# Side-chain swaps in a minibinder against TsaE

The target is the tRNA threonylcarbamoyladenosine biosynthesis protein TsaE from an Opitutae bacterium.

Target sequence: MSLEDLTKTPFLSRSEEETGIFAKKLAEALKPNTVLLLRGEVGAGKTFFSSHIAKNFGADELTSSSFACVAAHAGRWNVIHCDFYRKRATQSFFDTEIEPHLAPPWLLLIEWPERMAEREMIAGNEALDVHIQREGTGKRKITVARVN

Starting binder: LKSVTVYPDDPALPEEVTLYWDDEYGEYYLDFGDGNENNYIYVRPEEITDGDYFVVDGVTFYFDEPLLNL

Backbone model:
């Protein structure tokens, strides 16, 4: 399944299993050196989705310490997982805490991207927006779009 | 500058931490003593209770200095 096919229409997931299968399909369609911007309310499943993407590239979840918001995972690709829920991520934060991990081939997963101070931080990179919306018990609407 | 000292119950953290209000974002943030904005932890207003403490990510922050052994 191509990335173009995955971005045409929202995916209506009926369960965690279907959400995980969709995450794997998206991961298989990614180019290296891509930014995934994951949006959704608390409890929407961003971390679940991120974890299934990362598994495709052999990434182990690092054990988070209290208040850690960036984790780098070695694997087939360098997967960098960021959660900005408790951050106002500036250019300084990106340059200091994220950019040093971006050795190709990489994948950058950003939860709560609306907390970045400016979108210019990721300018020049392939980027996708993944919006996860709750639609009832275990159900999700997942919208994938290219970032222009 | 509006701020208040809070006291985390985690021995890995400083004994005193400063809680600030950030007008730009409409949230609080915790400064752990270095003034480095990269280390600030933002806290939503609804997470700050009207009681003696609040909890962030499993850590309790007290508004009153804990009693020491005397």
């Amino acid at each position: 399944m191509s990335l173009e096919d995955l971005t045409k229409t929202p995916f209506l997931s009926r369960s965690e299993e279907e959400t995980g299968i969709f995450a794997k399909k998206l991961a298989e369609a990614l180019k290296p050196n891509t930014v995934l911007l994951l949006r959704g309310e608390v409890g929407a499943g961003k971390t679940f989705f991120s974890s299934h993407i990362a598994k495709n590239f052999g990434a182990d979840e690092l054990t988070s310490s209290s208040f850690a918001c960036v984790a780098a995972h070695a694997g087939r690709w360098n997967v960098i997982h960021c959660d900005f829920y408790r951050k106002r991520a500036t250019q300084s934060f990106f340059d200091t805490e994220i950019e040093p991990h971006l050795a190709p081939p990489w994948l950058l997963l950003i939860e709560w991207p609306e907390r970045m101070a400016e979108r210019e931080m990721i300018a020049g990179n392939e980027a996708l927006d993944v919006h996860i919306q709750r639609e009832g018990t275990g159900k999700r609407k997942i919208t994938v779009a290219r970032v222009n | 500058l509006k701020s208040v000292t809070v006291y985390p119950d985690d021995p890995a953290l400083p004994e005193e931490v400063t809680l600030y209000w950030d007008d730009e974002y409409g949230e609080y943030y915790l400064d752990f003593g270095d003034g480095n904005e990269n280390n600030y932890i933002y806290v939503r207003p609804e997470e700050i209770t009207d009681g003696d403490y609040f909890v962030v990510d499993g850590v309790t922050f007290y508004f009153d200095e804990p009693l020491l052994n005397l």

None of these binders has been made or assayed, so all structures and binding effects are predictions.

## The binder strand beside target R86–R88

The mutant N38→H/Y42→E ranks far worse than the starting binder, our initial reference. In the reference, binder Y42 pairs its backbone with target R86 and lies against R86, K87 and R88, while binder N38 makes a backbone hydrogen bond to target K87 and touches F93. The mutant has no reliable bound model. Glutamate looks attractive beside three basic residues, but the charge may not repay the loss of a broad ring.

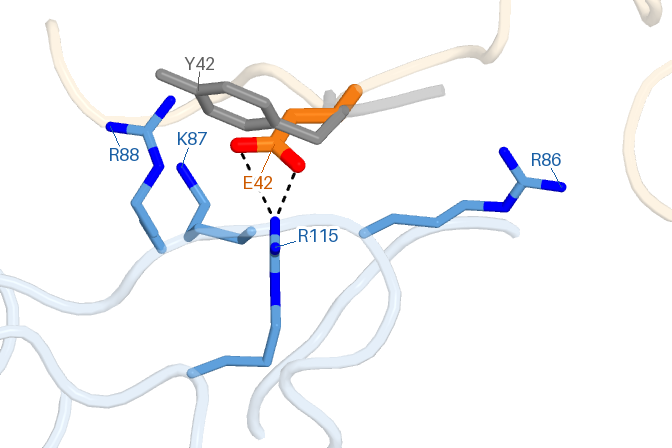
Binder Y42→E beside target R86, K87, R88 and R115, with the old side chain gray, the new one orange and target residues blue. Dashes in these pictures mark polar contacts in a single prediction; the text goes by what most predictions agree on, which may be fewer bonds.

With N38→D/Y42→D, computed binding again goes down sharply. The complex is too uncertain to read contacts from. Aspartate offers even less packing surface than glutamate, which plausibly matters at binder position 42, although either swap could contribute.

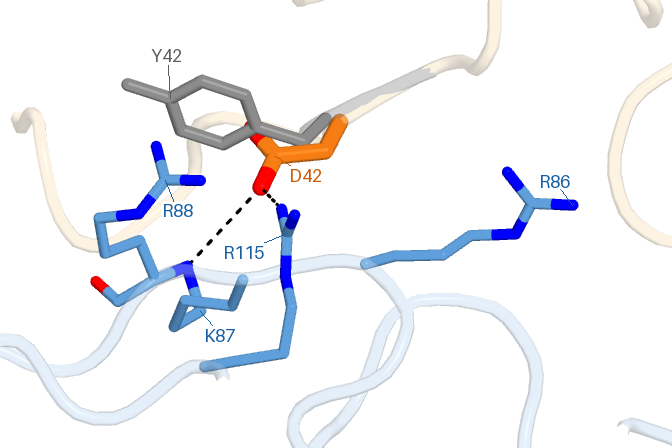
Binder Y42→D with target R86, K87, R88 and R115.

Y25→V/N38→D is predicted to be deleterious. Binder V25 still touches target R88, as the tyrosine does. Binder D38 keeps the bond to target K87 and adds hydrogen bonds to T90, S92 and the F93 backbone, but binder Y42 stops packing against target K87. Extra hydrogen bonds need not improve a design, and here they may be outweighed by poorer packing.

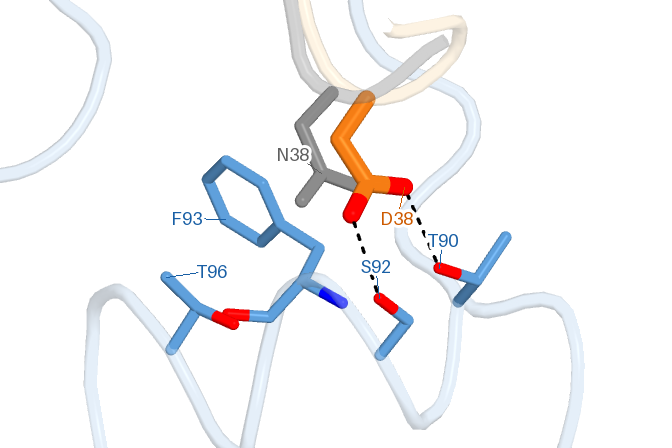
Binder N38→D among target T90, S92, F93 and T96.

L13→M/Y25→N/Y42→K ranks far below the reference. It alters a binder leucine that touches target F67 and removes both tyrosines lying against target R88, and no dependable binding mode remains. Lysine beside the target's basic loop is a likely liability, though it is not tested alone.

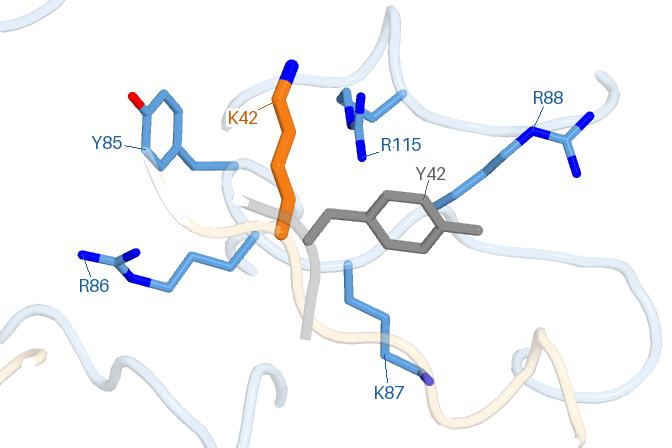
Binder Y42→K near target Y85, R86, K87, R88 and R115.

N38→Q/Y42→F/F61→L is predicted to be strongly deleterious. Binder F42 reproduces the tyrosine's contacts, and Q38 keeps the asparagine's while adding a hydrogen bond to target S92. The visible loss is at binder position 61, where leucine gives up the phenylalanine's contact with target F67. Binder V56 now reaches that ring, apparently without making up for the combined swaps.

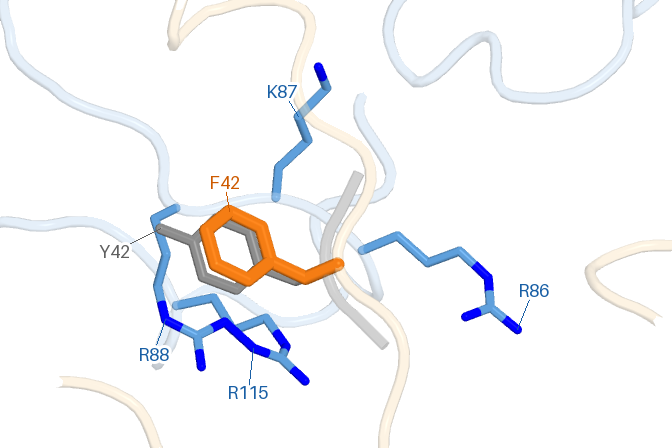
Binder Y42→F alongside target R86, K87, R88 and R115.

## Around target F67, F93 and R115

Computed binding falls steeply for L13→Y/V43→G/F61→N. Binder L13 and F61 belong to a hydrophobic group around target F67, whereas V43 only grazes target R86. The mutant cannot be placed with confidence. Asparagine may spoil that nonpolar environment, and glycine may loosen the strand that pairs with the target.

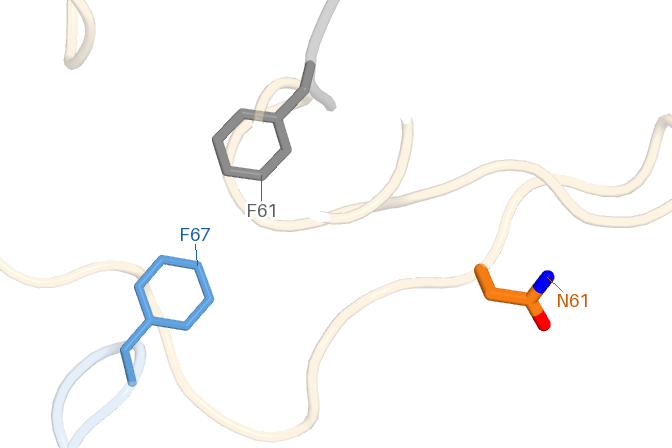
Binder F61→N near target F67, with the mutant laid onto the reference pose.

E27→H/E37→D also ranks much worse. Binder E27 forms a salt bridge with target R115 in the reference, while E37 hardly reaches target T90. Losing the carboxylate at position 27 is the more obvious suspect, but there is no trustworthy mutant complex in which to check.

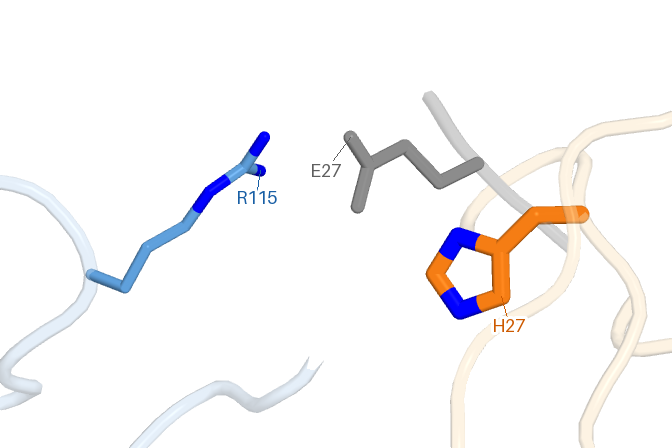
Binder E27→H next to target R115.

For N38→I/V43→A, the prediction is a large drop in binding. Binder I38 keeps the backbone bond to target K87 and rests against F93 and T96, and binder A43 remains marginal to the interface. The losses are next door: binder Y42 no longer packs against target K87, and binder R44 loses its hydrogen bond to target Y85. The swaps may shift how this whole segment sits.

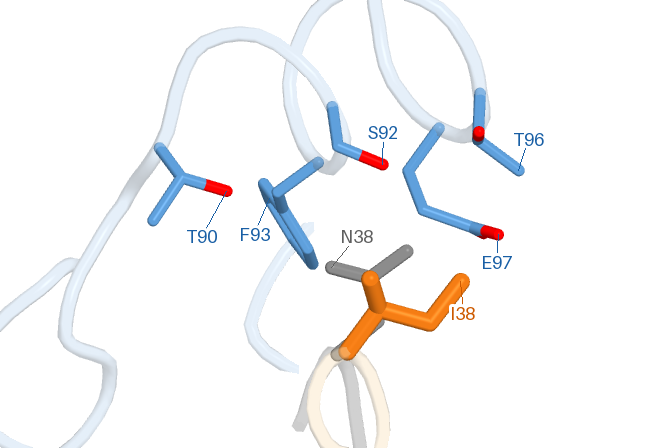
Binder N38→I with target T90, S92, F93, T96 and E97.

L13→F/R44→M is predicted to be beneficial and becomes the reference. Binder F13 retains the contact with target F67, and binder V56 joins in. M44 gives up the arginine's hydrogen bond and only brushes target Y85, but it also removes a positive charge close to target R115. Relief of that repulsion and a larger aromatic partner for F67 are both reasonable explanations, and this mutant cannot separate them.

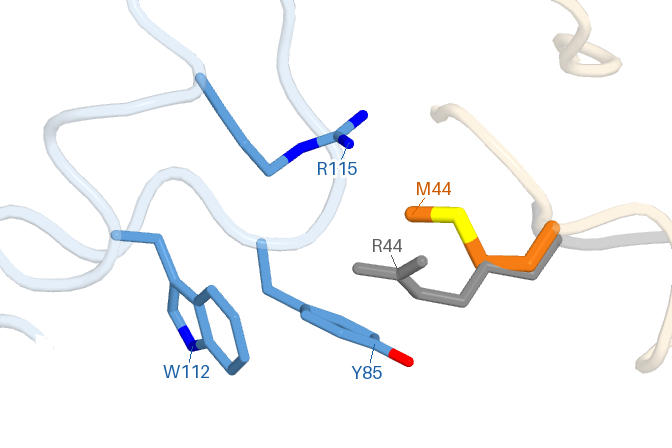
Binder R44→M beside target Y85, W112 and R115.

## Binder position 40 and its neighbours

E27→Q/Y40→K ranks worse than the new reference. There, binder E27 forms salt bridges with both target R88 and R115, whereas glutamine manages only a hydrogen bond to R88. Binder K40 preserves the backbone bond to target K87, though binder Y42 loses its packing on that lysine. Both swaps make the binder more positive, which probably suits this basic surface poorly.

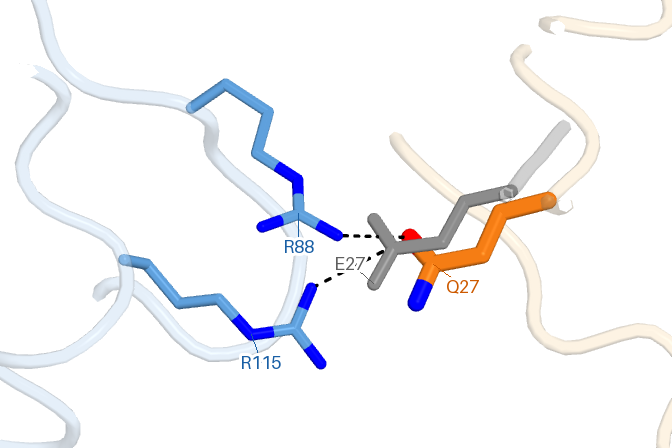
Binder E27→Q with target R88 and R115.

N38→Q/I41→T/F61→L sends computed binding far down. Binder I41 normally touches both target F67 and R86, linking the hydrophobic patch to the paired strand, and a smaller, polar threonine may fill that space badly. No credible complex emerges, however, and the other two swaps have already appeared together in a poorly ranked mutant.

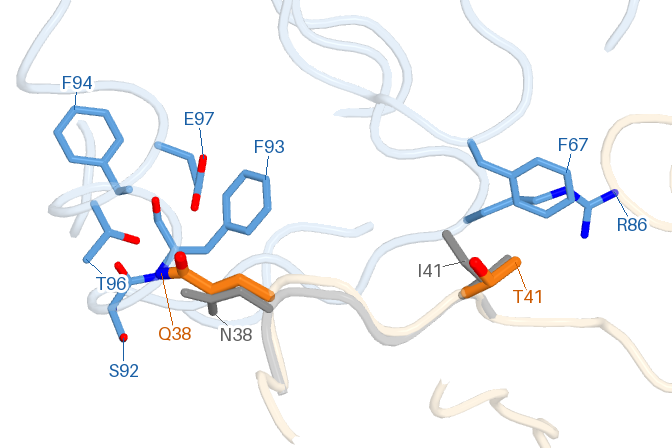
Binder N38→Q/I41→T laid onto the reference pose, with target residues including F67, R86, F93 and T96.

Y40→D/V43→D is predicted to be highly deleterious. In the reference, binder Y40 contributes a backbone bond to target K87 and V43 makes little contact, while the mutant's placement is uncertain. Aspartate is a poor strand former, so it may disturb the backbone geometry on either side of binder Y42.

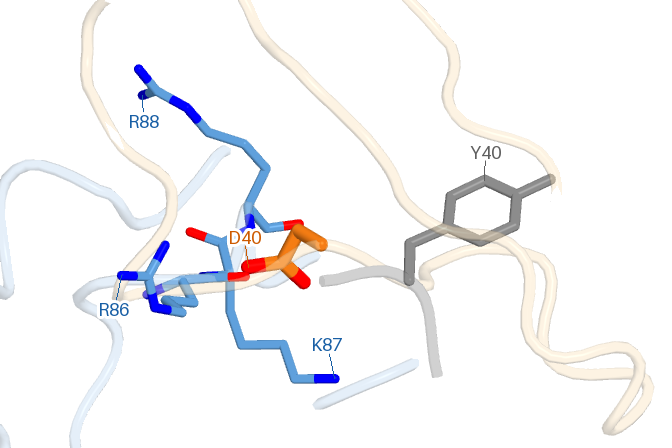
Binder Y40→D superimposed on the reference pose, near target R86, K87 and R88.

The triple mutant Y40→E/Y42→D/V59→K ranks far worse too. It removes the binder's Y42 ring and puts a charge where V59 meets target F67. Either could explain the lack of a convincing bound model. Once again, adding acids near the target's basic loop is not enough.

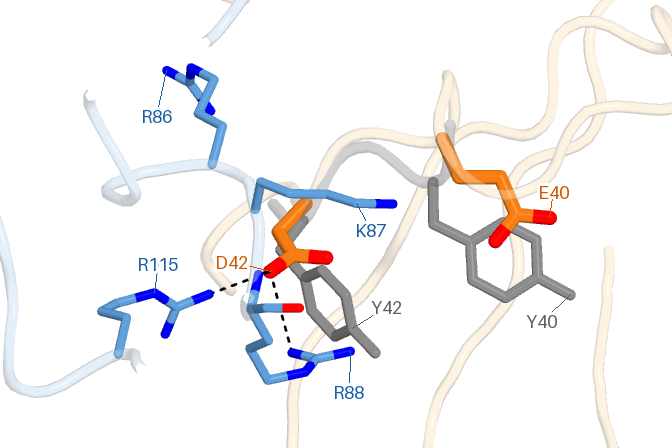
Binder Y40→E/Y42→D facing target R86, K87, R88 and R115.

## The surfaces facing target F67 and R88

Computed binding goes up with D57→G/F63→I/L68→S, and all three swaps pass into the reference. Binder D57 lies against target S66, F67 and R86 and forms a salt bridge with R86, whereas glycine merely skims S66 and F67. Binder positions 63 and 68 have no persistent target contact before or after. The contacts do not explain the gain, though glycine might relax the binder's loop.

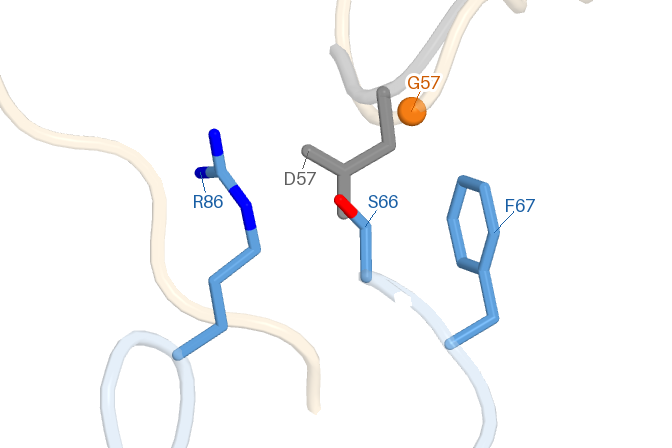
Binder D57→G near target S66, F67 and R86.

Y25→W/I41→D ranks far below this reference. It enlarges the binder ring beside target R88 and replaces the isoleucine touching target F67 and R86, leaving no reliable pose. Both polar replacements at binder position 41 occur in mutants with large predicted losses, which suggests a need for a hydrophobic side chain without proving it.

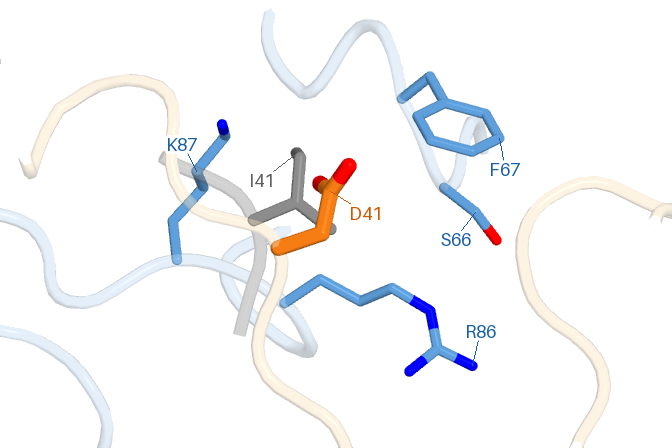
Binder I41→D with target S66, F67, R86 and K87.

E27→D/F61→Y is predicted to be strongly deleterious. The shorter binder D27 keeps the salt bridge to target R115 but loses R88, which binder E24 picks up, and binder M44 gains packing on target Y85. Meanwhile binder Y61, I41, V56 and V59 all lose their hold on target F67. The added hydroxyl may disrupt that hydrophobic cluster, despite how conservative the swap looks.

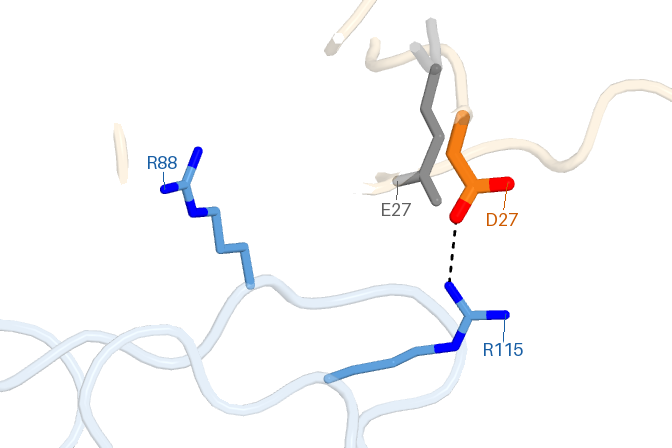
Binder E27→D beside target R88 and R115.

E24→W/G26→K ranks better and is carried forward as the reference. Neither binder position makes a lasting target contact, with old or new side chains. Elsewhere, binder N38 gains a hydrogen bond to the backbone of target F93, and binder M44 settles against target Y85. The benefit is presumably indirect, perhaps through an adjustment of the binder's shape.

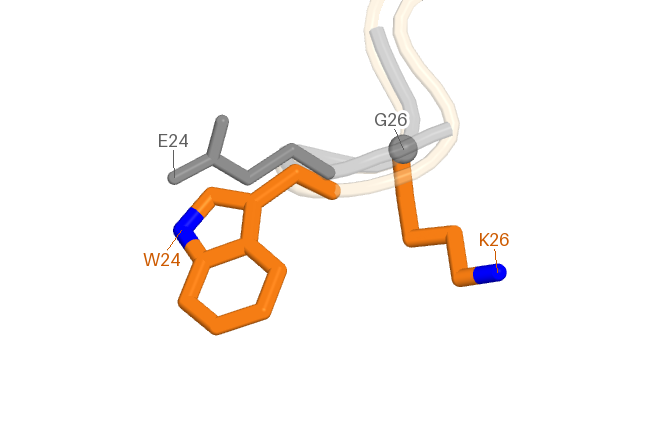
Binder E24→W/G26→K, with no target residue near enough to draw.

## Backbone contacts with target K87

With N38→L/Y40→R, computed binding drops a long way. Both binder positions keep their backbone bonds to target K87. Leucine touches target F93 and T96 but lacks the asparagine's hydrogen bond to the F93 backbone. Packing is also lost between binder Y42 and target K87, and between binder V59 and target F67. These losses, and perhaps the extra positive charge, could account for the result.

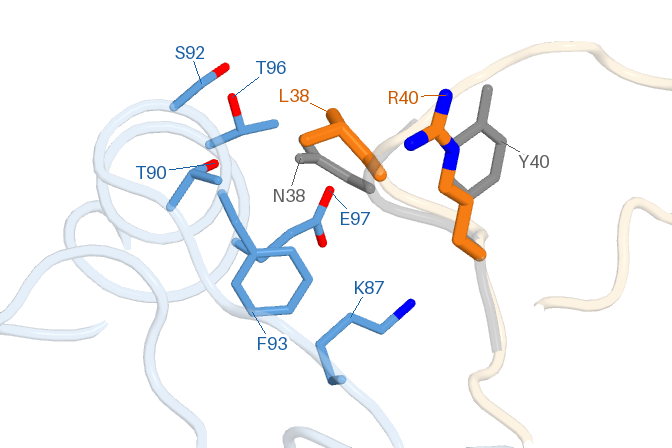
Binder N38→L/Y40→R with target K87, T90, S92, F93, T96 and E97.

E27→S/Y40→V ranks much worse than the reference. Binder S27 loses the salt bridges to target R88 and R115, and binder V40 only grazes target R86 and K87, without the backbone bond. Binder N38 also loses its bond to the target F93 backbone. Several polar anchors seem to weaken together.

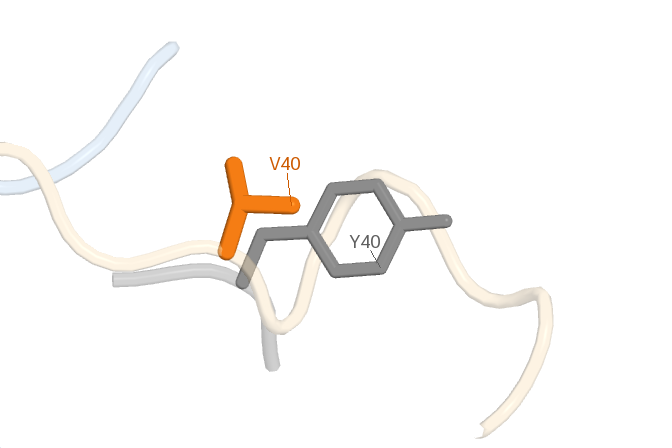
Binder Y40→V, with no target residue close enough to be shown.

## What the predictions favor against TsaE

The best design carries L13→F/E24→W/G26→K/R44→M/D57→G/F63→I/L68→S. It ranks far better than the starting binder, and its interface is predicted with confidence.

Final sequence: LKSVTVYPDDPAFPEEVTLYWDDWYKEYYLDFGDGNENNYIYVMPEEITDGDYFVVGGVTFYIDEPLSNL

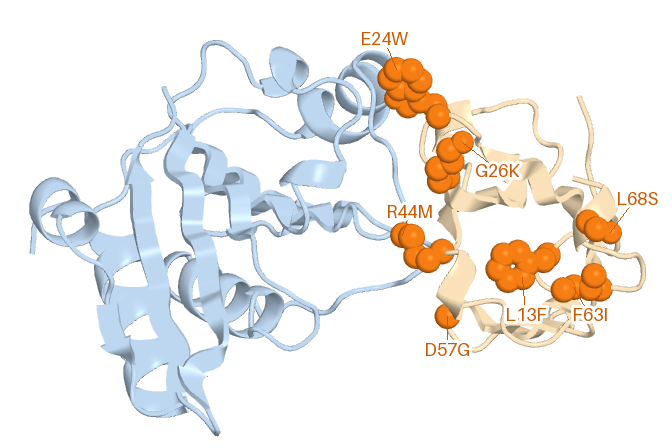
The final complex, with the target pale blue, the binder pale orange and side chains that differ from the start as orange spheres.

The predictions favor a binder strand that pairs with the backbone of target R86, with hydrophobic I41 and aromatic Y42 supplying the packing. Binder N38 and Y40 add backbone bonds to target K87, and the small polar N38 also engages target F93. Around target F67, they favor a nonpolar cluster of binder F13, I41, V56, V59 and F61.

Negative charge appears useful in specific places: binder E27 reaches target R88 and R115, and binder E47 pairs with target R86. Binder Y25 rests on target R88, and an uncharged M44 meets target Y85 without repelling R115.

The modelled results argue against charged replacements at binder positions 40–43, polar groups in the cluster around target F67, and shortening or neutralizing binder E27. Since every mutant combines several swaps, these preferences for individual positions remain inferences.